# A nanobody against a cyanobacterial NUDIX hydrolase

Let's begin with the surface our nanobody covered. On the target, a NUDIX hydrolase from Cyanophyceae, it took in a hydrophobic loop, an acidic turn between strands, and the start of a helix bearing two glutamines.

Here is the target: MPIQVAIAILCQDNQFLMQLRDNIPEIIYPGHWAFFGGHLELEEPPAAAVRRELAEEIGHVPSQLSLFKSYDDDHVIRHVFYAPLTVSIDALELNEGWDMGFFTLEDVHRGDRYSERAGKVCPLGALHQQILLDFWEHNRLLG

And the starting nanobody: EVQLVESGGGLVQAGGSLRLSCVASGITIENLEMAWYRQPPGNERDWVATIYKSSSSYADSVKGRFTVSRDNAKNTLYLQMNSLEPEDTATYYCWDTGRKIWGQGTLVTVSS

The two are predicted to dock like this:
């Protein structure tokens, strides 16, 4: 059975809220900006998983979550949701990860962003960059 | 049966270059999130680089010196290592992030 994950693109003012992963050398993308989200639990629908993960990670679940795309590469299925973030970042509680912060499209193309908590410029993960670029291109083609 | 087999390690002087290869069998790596890790003597395995489609990410310690790439026709992942330093001495592992499968590793020793 494939591994399944659900992740969220949280949008505010044409920017994307990202999580800075803990800088633990043994994990993938240590100290890199990544999406909020996580693995599906047994028999858990992807939408339920992303809502549960957002509640756990930032203490907030957007009222509307829409499926953008499920990326299926025969051994991992990544369900990518998106939602408008209608609250200020100050209303969020970061319960997992080193930092959180907004990415502009320019930041996504450059592939990095300064982190106040880390005190340095931290890179965007390769997977996360590609998914954001896919998302932005899809919206541009529809518009 | 999925296997990842690393090769290309060896002894090299500081400032030198090596290219590591990871040949995959039992899976097609073309659209997979693939990574390189390394384990310095007496230490934990540390992430080195990841490739996903046209994007790559690198640990700070190797950025600008190492390049991850793949040849889909050969089902092979590469790590080009330039400007090698003694601190790069480690066993290097190919990793399939989706299946959490390790290769057997290839030893790189960088002498001063």
């Amino acid at each position: 059975m494939p591994i399944q994950v659900a992740i969220a693109i949280l949008c505010q003012d044409n920017q994307f809220l990202m999580q800075l992963r803990d800088n633990i050398p043994e994990i993938i993308y240590p100290g890199h900006w990544a999406f909020f989200g996580g693995h599906l639990e047994l028999e858990e629908p992807p939408a339920a998983a992303v809502r549960r993960e957002l509640a756990e990670e930032i203490g907030h679940v957007p009222s509307q979550l829409s499926l953008f795309k499920s990326y299926d590469d025969d051994h991992v299925i990544r369900h990518v949701f998106y939602a408008p973030l209608t609250v200020s970042i100050d209303a969020l509680e970061l319960n997992e990860g080193w930092d959180m912060g907004f990415f502009t499209l320019e930041d996504v193309h450059r592939g990095d962003r300064y982190s106040e908590r880390a005190g340095k410029v931290c890179p965007l993960g390769a997977l996360h960059q590609q998914i954001l670029l896919d998302f932005w291109e899809h919206n541009r083609l529809l518009g | 049966e999925v296997q990842l087999v690393e090769s290309g390690g060896g002894l090299v002087q500081a400032g030198g270059s090596l290219r590591l290869s990871c040949v995959a069998s039992g899976i097609t790596i073309e659209n997979l999130e693939m990574a390189w890790y390394r384990q310095p003597p007496g230490n934990e395995r540390d992430w080195v680089a990841t490739i996903y489609k046209s994007s790559s990410s690198y640990a700070d310690s190797v950025k600008g010196r190492f390049t991850v790439s793949r040849d889909n026709a050969k089902n092979t992942l590469y790590l080009q290592m330039n400007s090698l330093e003694p601190e790069d001495t480690a066993t290097y592992y190919c990793w399939d992030t989706g299946r959490k499968i390790w290769g057997q590793g290839t030893l790189v020793t960088v002498s001063s």

At the outset, the binder's CDR2 lay against the helix at target Ala126 to Gln130. CDR1 and CDR3 reached target Ile28 and Tyr29 in the loop, and Asp73 and His75 in the turn.

Every structure and change in binding here came from computation, with nothing measured. A script made each candidate by mutating the best binder so far, which I'll call the incumbent.

## 1. S55Q + G98R

Binder Ser55, in CDR2, hydrogen-bonded to target Gln129 and Gln130, while Gly98, in CDR3, grazed target Ile3, His75 and Val76. With both enlarged, computed binding went down sharply, and we kept the starting design. The candidate could not be placed reliably. Crowding seemed plausible, but either mutation could have caused it.

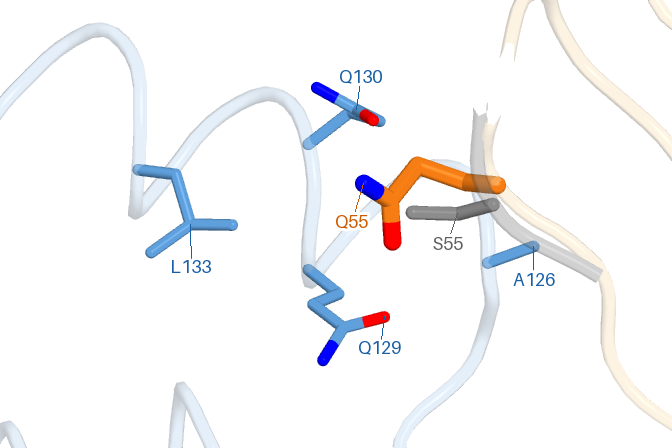
S55Q laid onto the earlier pose, with the old side chain gray, the new one orange, and target Ala126, Gln129, Gln130 and Leu133 blue. Only one of the repeated predictions is pictured each time, with dashes for its possible hydrogen bonds; the description keeps to bonds found in a majority of the models.

## 2. L32K

In CDR1, binder Leu32 rested against target Asp73. The lysine version ranked higher and became the incumbent. Lys32 kept that packing and added a salt bridge to target Asp74. It probably suited this acidic turn because it offered both a hydrocarbon stem and a positive tip.

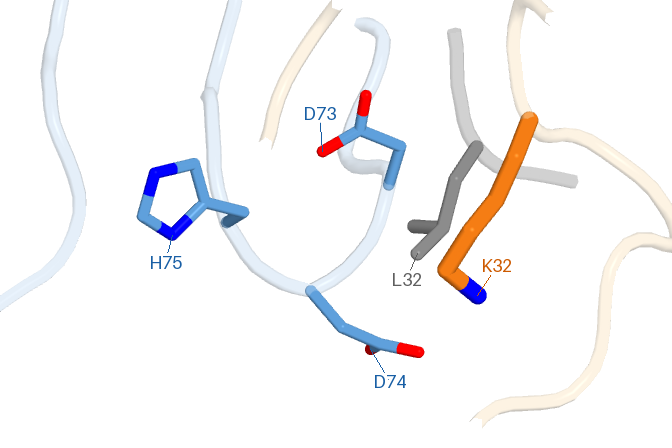
L32K beside target Asp73, Asp74 and His75.

## 3. G98S

Binder Gly98 now made a backbone hydrogen bond to target His75. Serine here gave a better predicted binder, and we carried it forward. Ser98 hydrogen-bonded to target Asp73 and Arg78, suggesting that a small hydroxyl could reach polar partners without demanding much room.

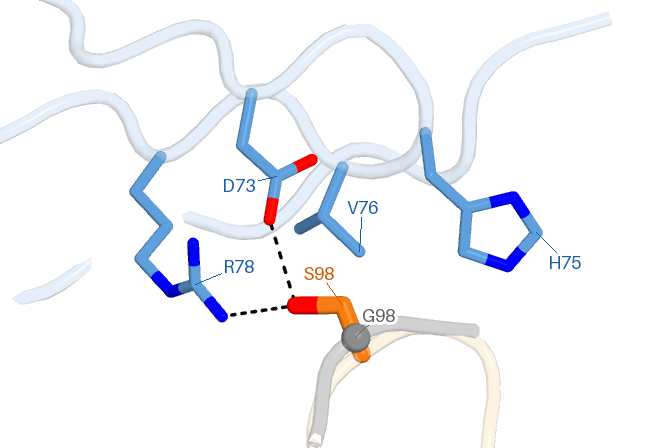
G98S among target Asp73, His75, Val76 and Arg78.

## 4. S55Q

What about S55Q alone? Binder Ser55 nestled against target Ala126 and hydrogen-bonded to Gln129 and Gln130, including the latter's backbone. The mutation was predicted to weaken binding greatly, so the incumbent stayed. Gln55 only skimmed those residues, and binder Val-sized Thr97 lost its packing on target Ile28. Glutamine is polar too, but it was probably too long to reproduce serine's close bonds.

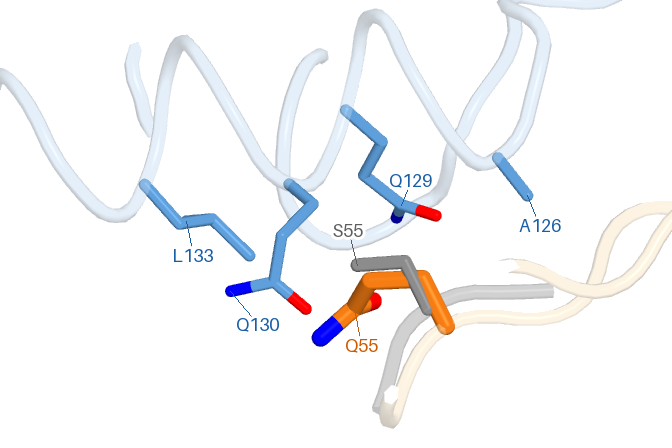
S55Q with target Ala126, Gln129, Gln130 and Leu133.

## 5. Y52V

Nearby in CDR2, binder Tyr52 lay across target Ala126, Leu127 and Gln130. With valine there, the candidate ranked far lower and was dropped. No dependable pose emerged, so I can only infer that a short, branched side chain failed to cover the helix as the ring had.

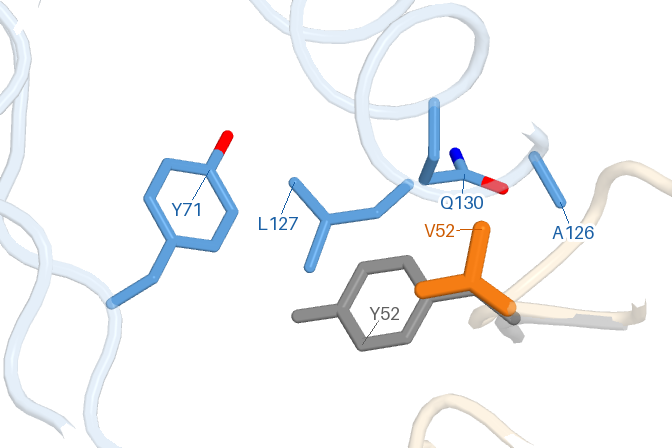
Y52V laid onto the earlier pose, near target Tyr71, Ala126, Leu127 and Gln130.

## 6. S55T + S57W

These two CDR2 serines played different parts: Ser55 bonded to target Gln129 and Gln130, while Ser57 just brushed target Leu124, Gly125 and Ala126. Threonine and tryptophan together made a much poorer predicted binder, and the incumbent stood. The binding arrangement was uncertain. Threonine's extra methyl, tryptophan's bulk or both may have prevented a close approach.

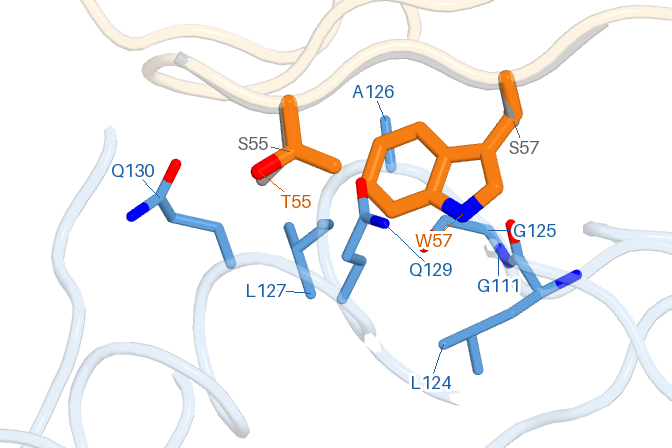
S55T + S57W overlaid on the earlier pose, along target Leu124 to Leu127, Gln129 and Gln130.

## 7. S55R + S57D

Next, the same binder serines took charges: arginine at the site facing target Gln129 and Gln130, aspartate at the one skirting target Leu124 to Ala126. Computed binding went far down, and neither mutation was kept. Again there was no trustworthy pose. Losing Ser55's bonds was a likely cause, though the aspartate's share remained unknown.

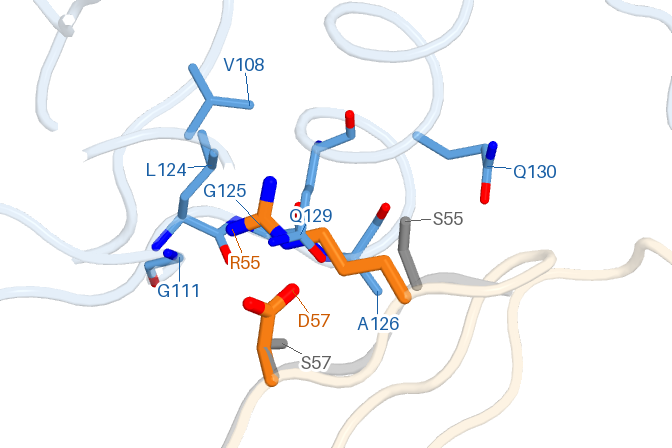
S55R + S57D on the earlier pose, near target Leu124, Gly125, Ala126, Gln129 and Gln130.

## 8. I51L + S54A

Still in CDR2, binder Ile51 scarcely met target Ala126, whereas binder Ser54 hydrogen-bonded to target Gln130. This pair ranked far below the incumbent and was set aside. Neither new residue held a steady target contact, and the nanobody shifted, losing packing between its Lys32 and target Asp73, its Glu33 and target Leu127, and its Thr50 and target Ala126. This candidate alone could not tell us which mutation mattered.

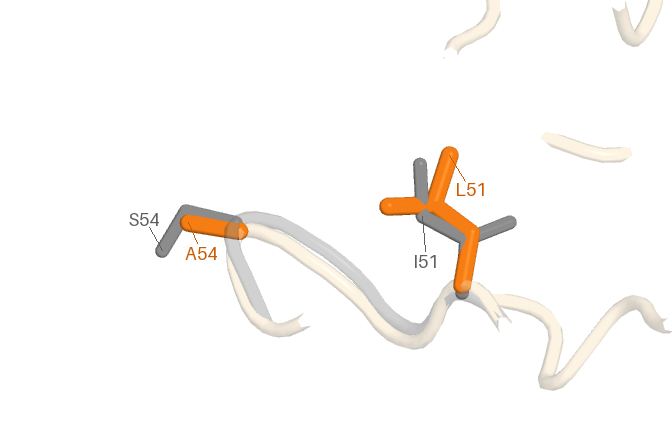
I51L + S54A, with the old binder laid onto the new pose and no target residue close enough to draw.

## 9. I51L

Here binder Ser54 stayed, and only Ile51, with its faint touch on target Ala126, changed. The result was a far poorer predicted binder, also discarded. Leu51 had no lasting target contact, and the pose shifted with the same losses. In both candidates, binder Glu33 picked up target Ala126, and binder Tyr37 bonded to the backbone of target Pro30. So leucine alone sufficed, perhaps because isoleucine's shape supported CDR2 from within.

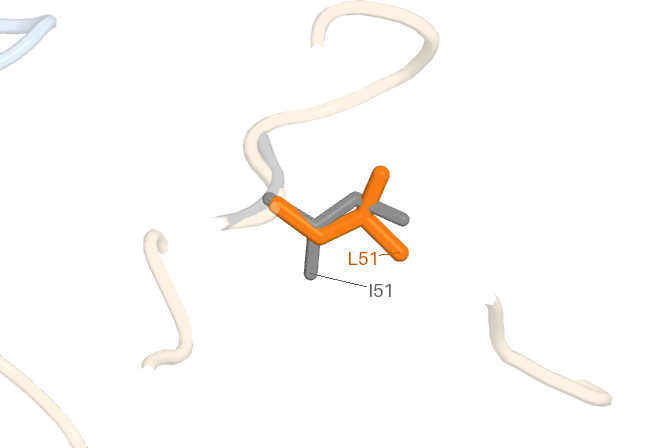
I51L, with the old binder overlaid on the new pose and no target residue in drawing range.

## 10. S54Q + T97V

Binder Ser54 bonded to target Gln130 through both side chain and backbone, and Thr97, in CDR3, leaned on target Ile28 and Tyr29. Computed binding went up, giving us a new incumbent. Gln54 retained the backbone bond, and Val97 kept both packing partners. Trading a hydroxyl for a methyl may have suited that hydrophobic loop, but neither mutation was tested alone.

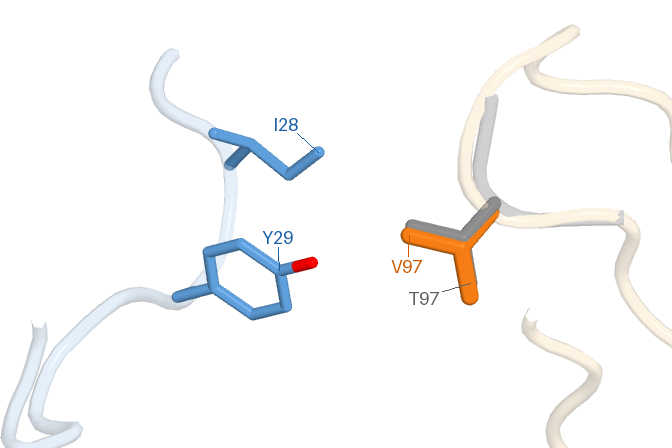
T97V against target Ile28 and Tyr29.

## 11. S98Y + R99F

In CDR3, binder Ser98 hydrogen-bonded to target Asp73 and His75, and binder Arg99 lay against that histidine. Making both aromatic was predicted to weaken binding severely, so the incumbent remained. Tyr98 packed against target Val76 and Arg78, and Phe99 still met His75, but Ser98's bonds were gone. Binder Glu33 and Ser55 also lost bonds to the target's helix backbone. The added packing apparently could not repay those polar losses.

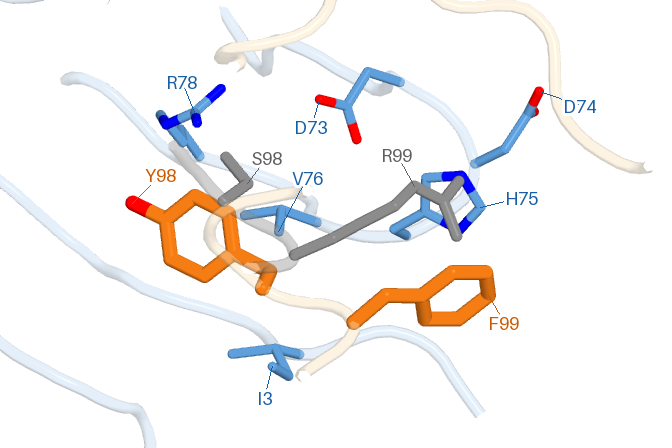
S98Y + R99F near target Asp73, Asp74, His75, Val76 and Arg78.

## 12. Y52V

Y52V returned on the newer incumbent, where binder Tyr52 still covered target Ala126, Leu127 and Gln130. It ranked much lower and was not kept. Val52 reached only Ala126, the pose moved, and binder Lys32 lost its salt bridge to target Asp74. The ring therefore seemed to help position the whole nanobody.

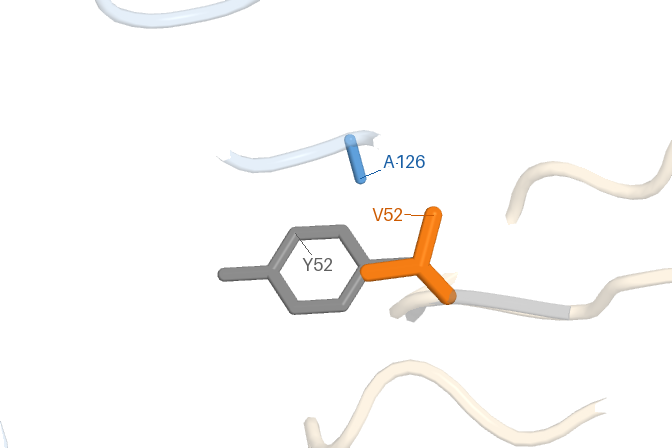
Y52V beside target Ala126, with the old binder laid onto the new pose.

## 13. M34I + K100Q

Neither binder Met34, in CDR1, nor Lys100, in CDR3, touched the target consistently. Mutating both was predicted to strengthen binding, and this candidate became the incumbent. Ile34 still lacked a steady contact, and Gln100 merely grazed target Ile28, so the contacts did not explain the gain.

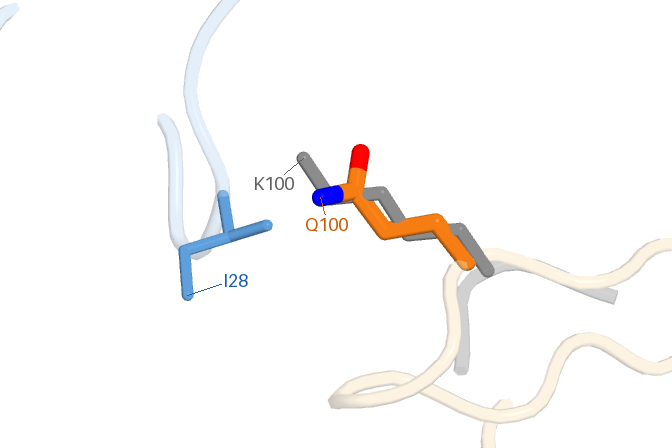
K100Q near target Ile28.

## 14. S57N + S98G

Binder Ser57 lightly touched target Leu124 to Ala126, while binder Ser98 bonded to target Asp73 and His75 and packed against Val76. With both replaced, computed binding went down steeply, and we kept the serines. Asn57 gained a bond to the backbone of target Leu124, but Gly98 made only glancing contacts, and binder Ser55 lost its bond to target Gln129. Undoing G98S probably contributed, although asparagine may have cost something too.

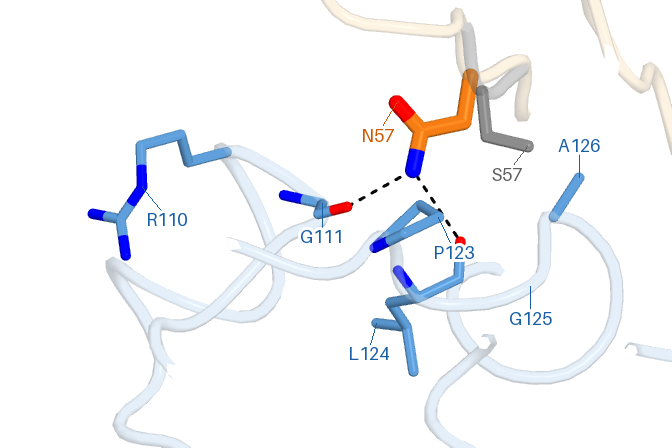
S57N with target Pro123, Leu124, Gly125 and Ala126.

## 15. S57I

This time binder Ser57, at the fringe of target Leu124 to Ala126, changed alone. Computed binding was essentially unchanged, and the incumbent held. Ile57 packed against target Gly111 and Ala126, but binder Asp60 came near the like-charged target Asp112, and binder Ser98 lost its packing on target Val76. Those effects may have cancelled.

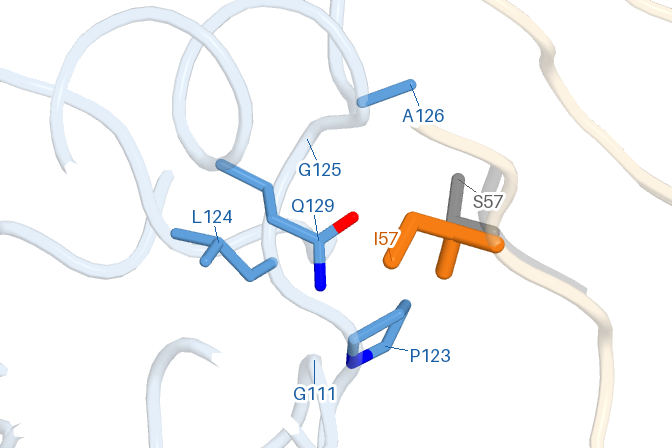
S57I among target Gly111, Pro123, Leu124, Gly125, Ala126 and Gln129.

## What this target wanted

The best design was candidate 13, carrying L32K + M34I + S54Q + T97V + G98S + K100Q. It ranked far higher than the start, with a confidently predicted interface.

Its sequence was: EVQLVESGGGLVQAGGSLRLSCVASGITIENKEIAWYRQPPGNERDWVATIYKQSSSYADSVKGRFTVSRDNAKNTLYLQMNSLEPEDTATYYCWDVSRQIWGQGTLVTVSS

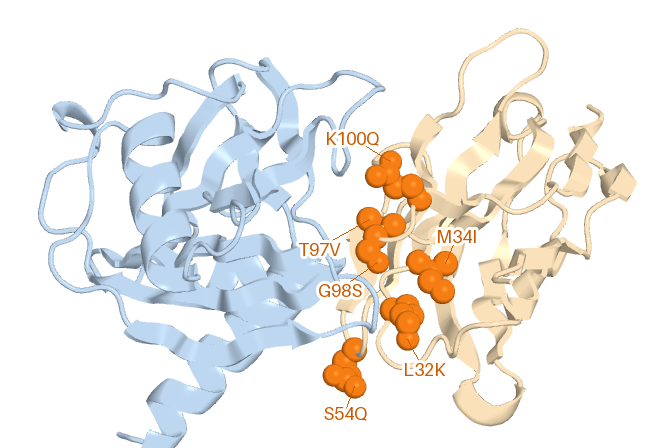
The final complex, with the target pale blue, the binder pale orange and side chains that differ from the start as orange spheres.

So what did the predictions favor? At the target's helix, they favored the binder's broad Tyr52 ring and small, hydrogen-bonding Ser55, with isoleucine kept at 51. At the acidic turn, they favored a positive lysine at binder position 32 and a small hydroxyl at 98. Target Tyr29 took a hydrogen bond from binder Glu33 and packing from binder Val97, although Val97, like Gln54, Ile34 and Gln100, earned its place only as half of a pair.

Binder positions 54 and 57 tolerated some change. The predictions argued against valine at 52, leucine at 51 and glutamine at 55, and every combination that put something larger than serine at 55 or 98 also ranked far lower. Above all, they favored preserving the close fit against the helix while matching the acidic turn with charge and short hydrogen-bonding side chains.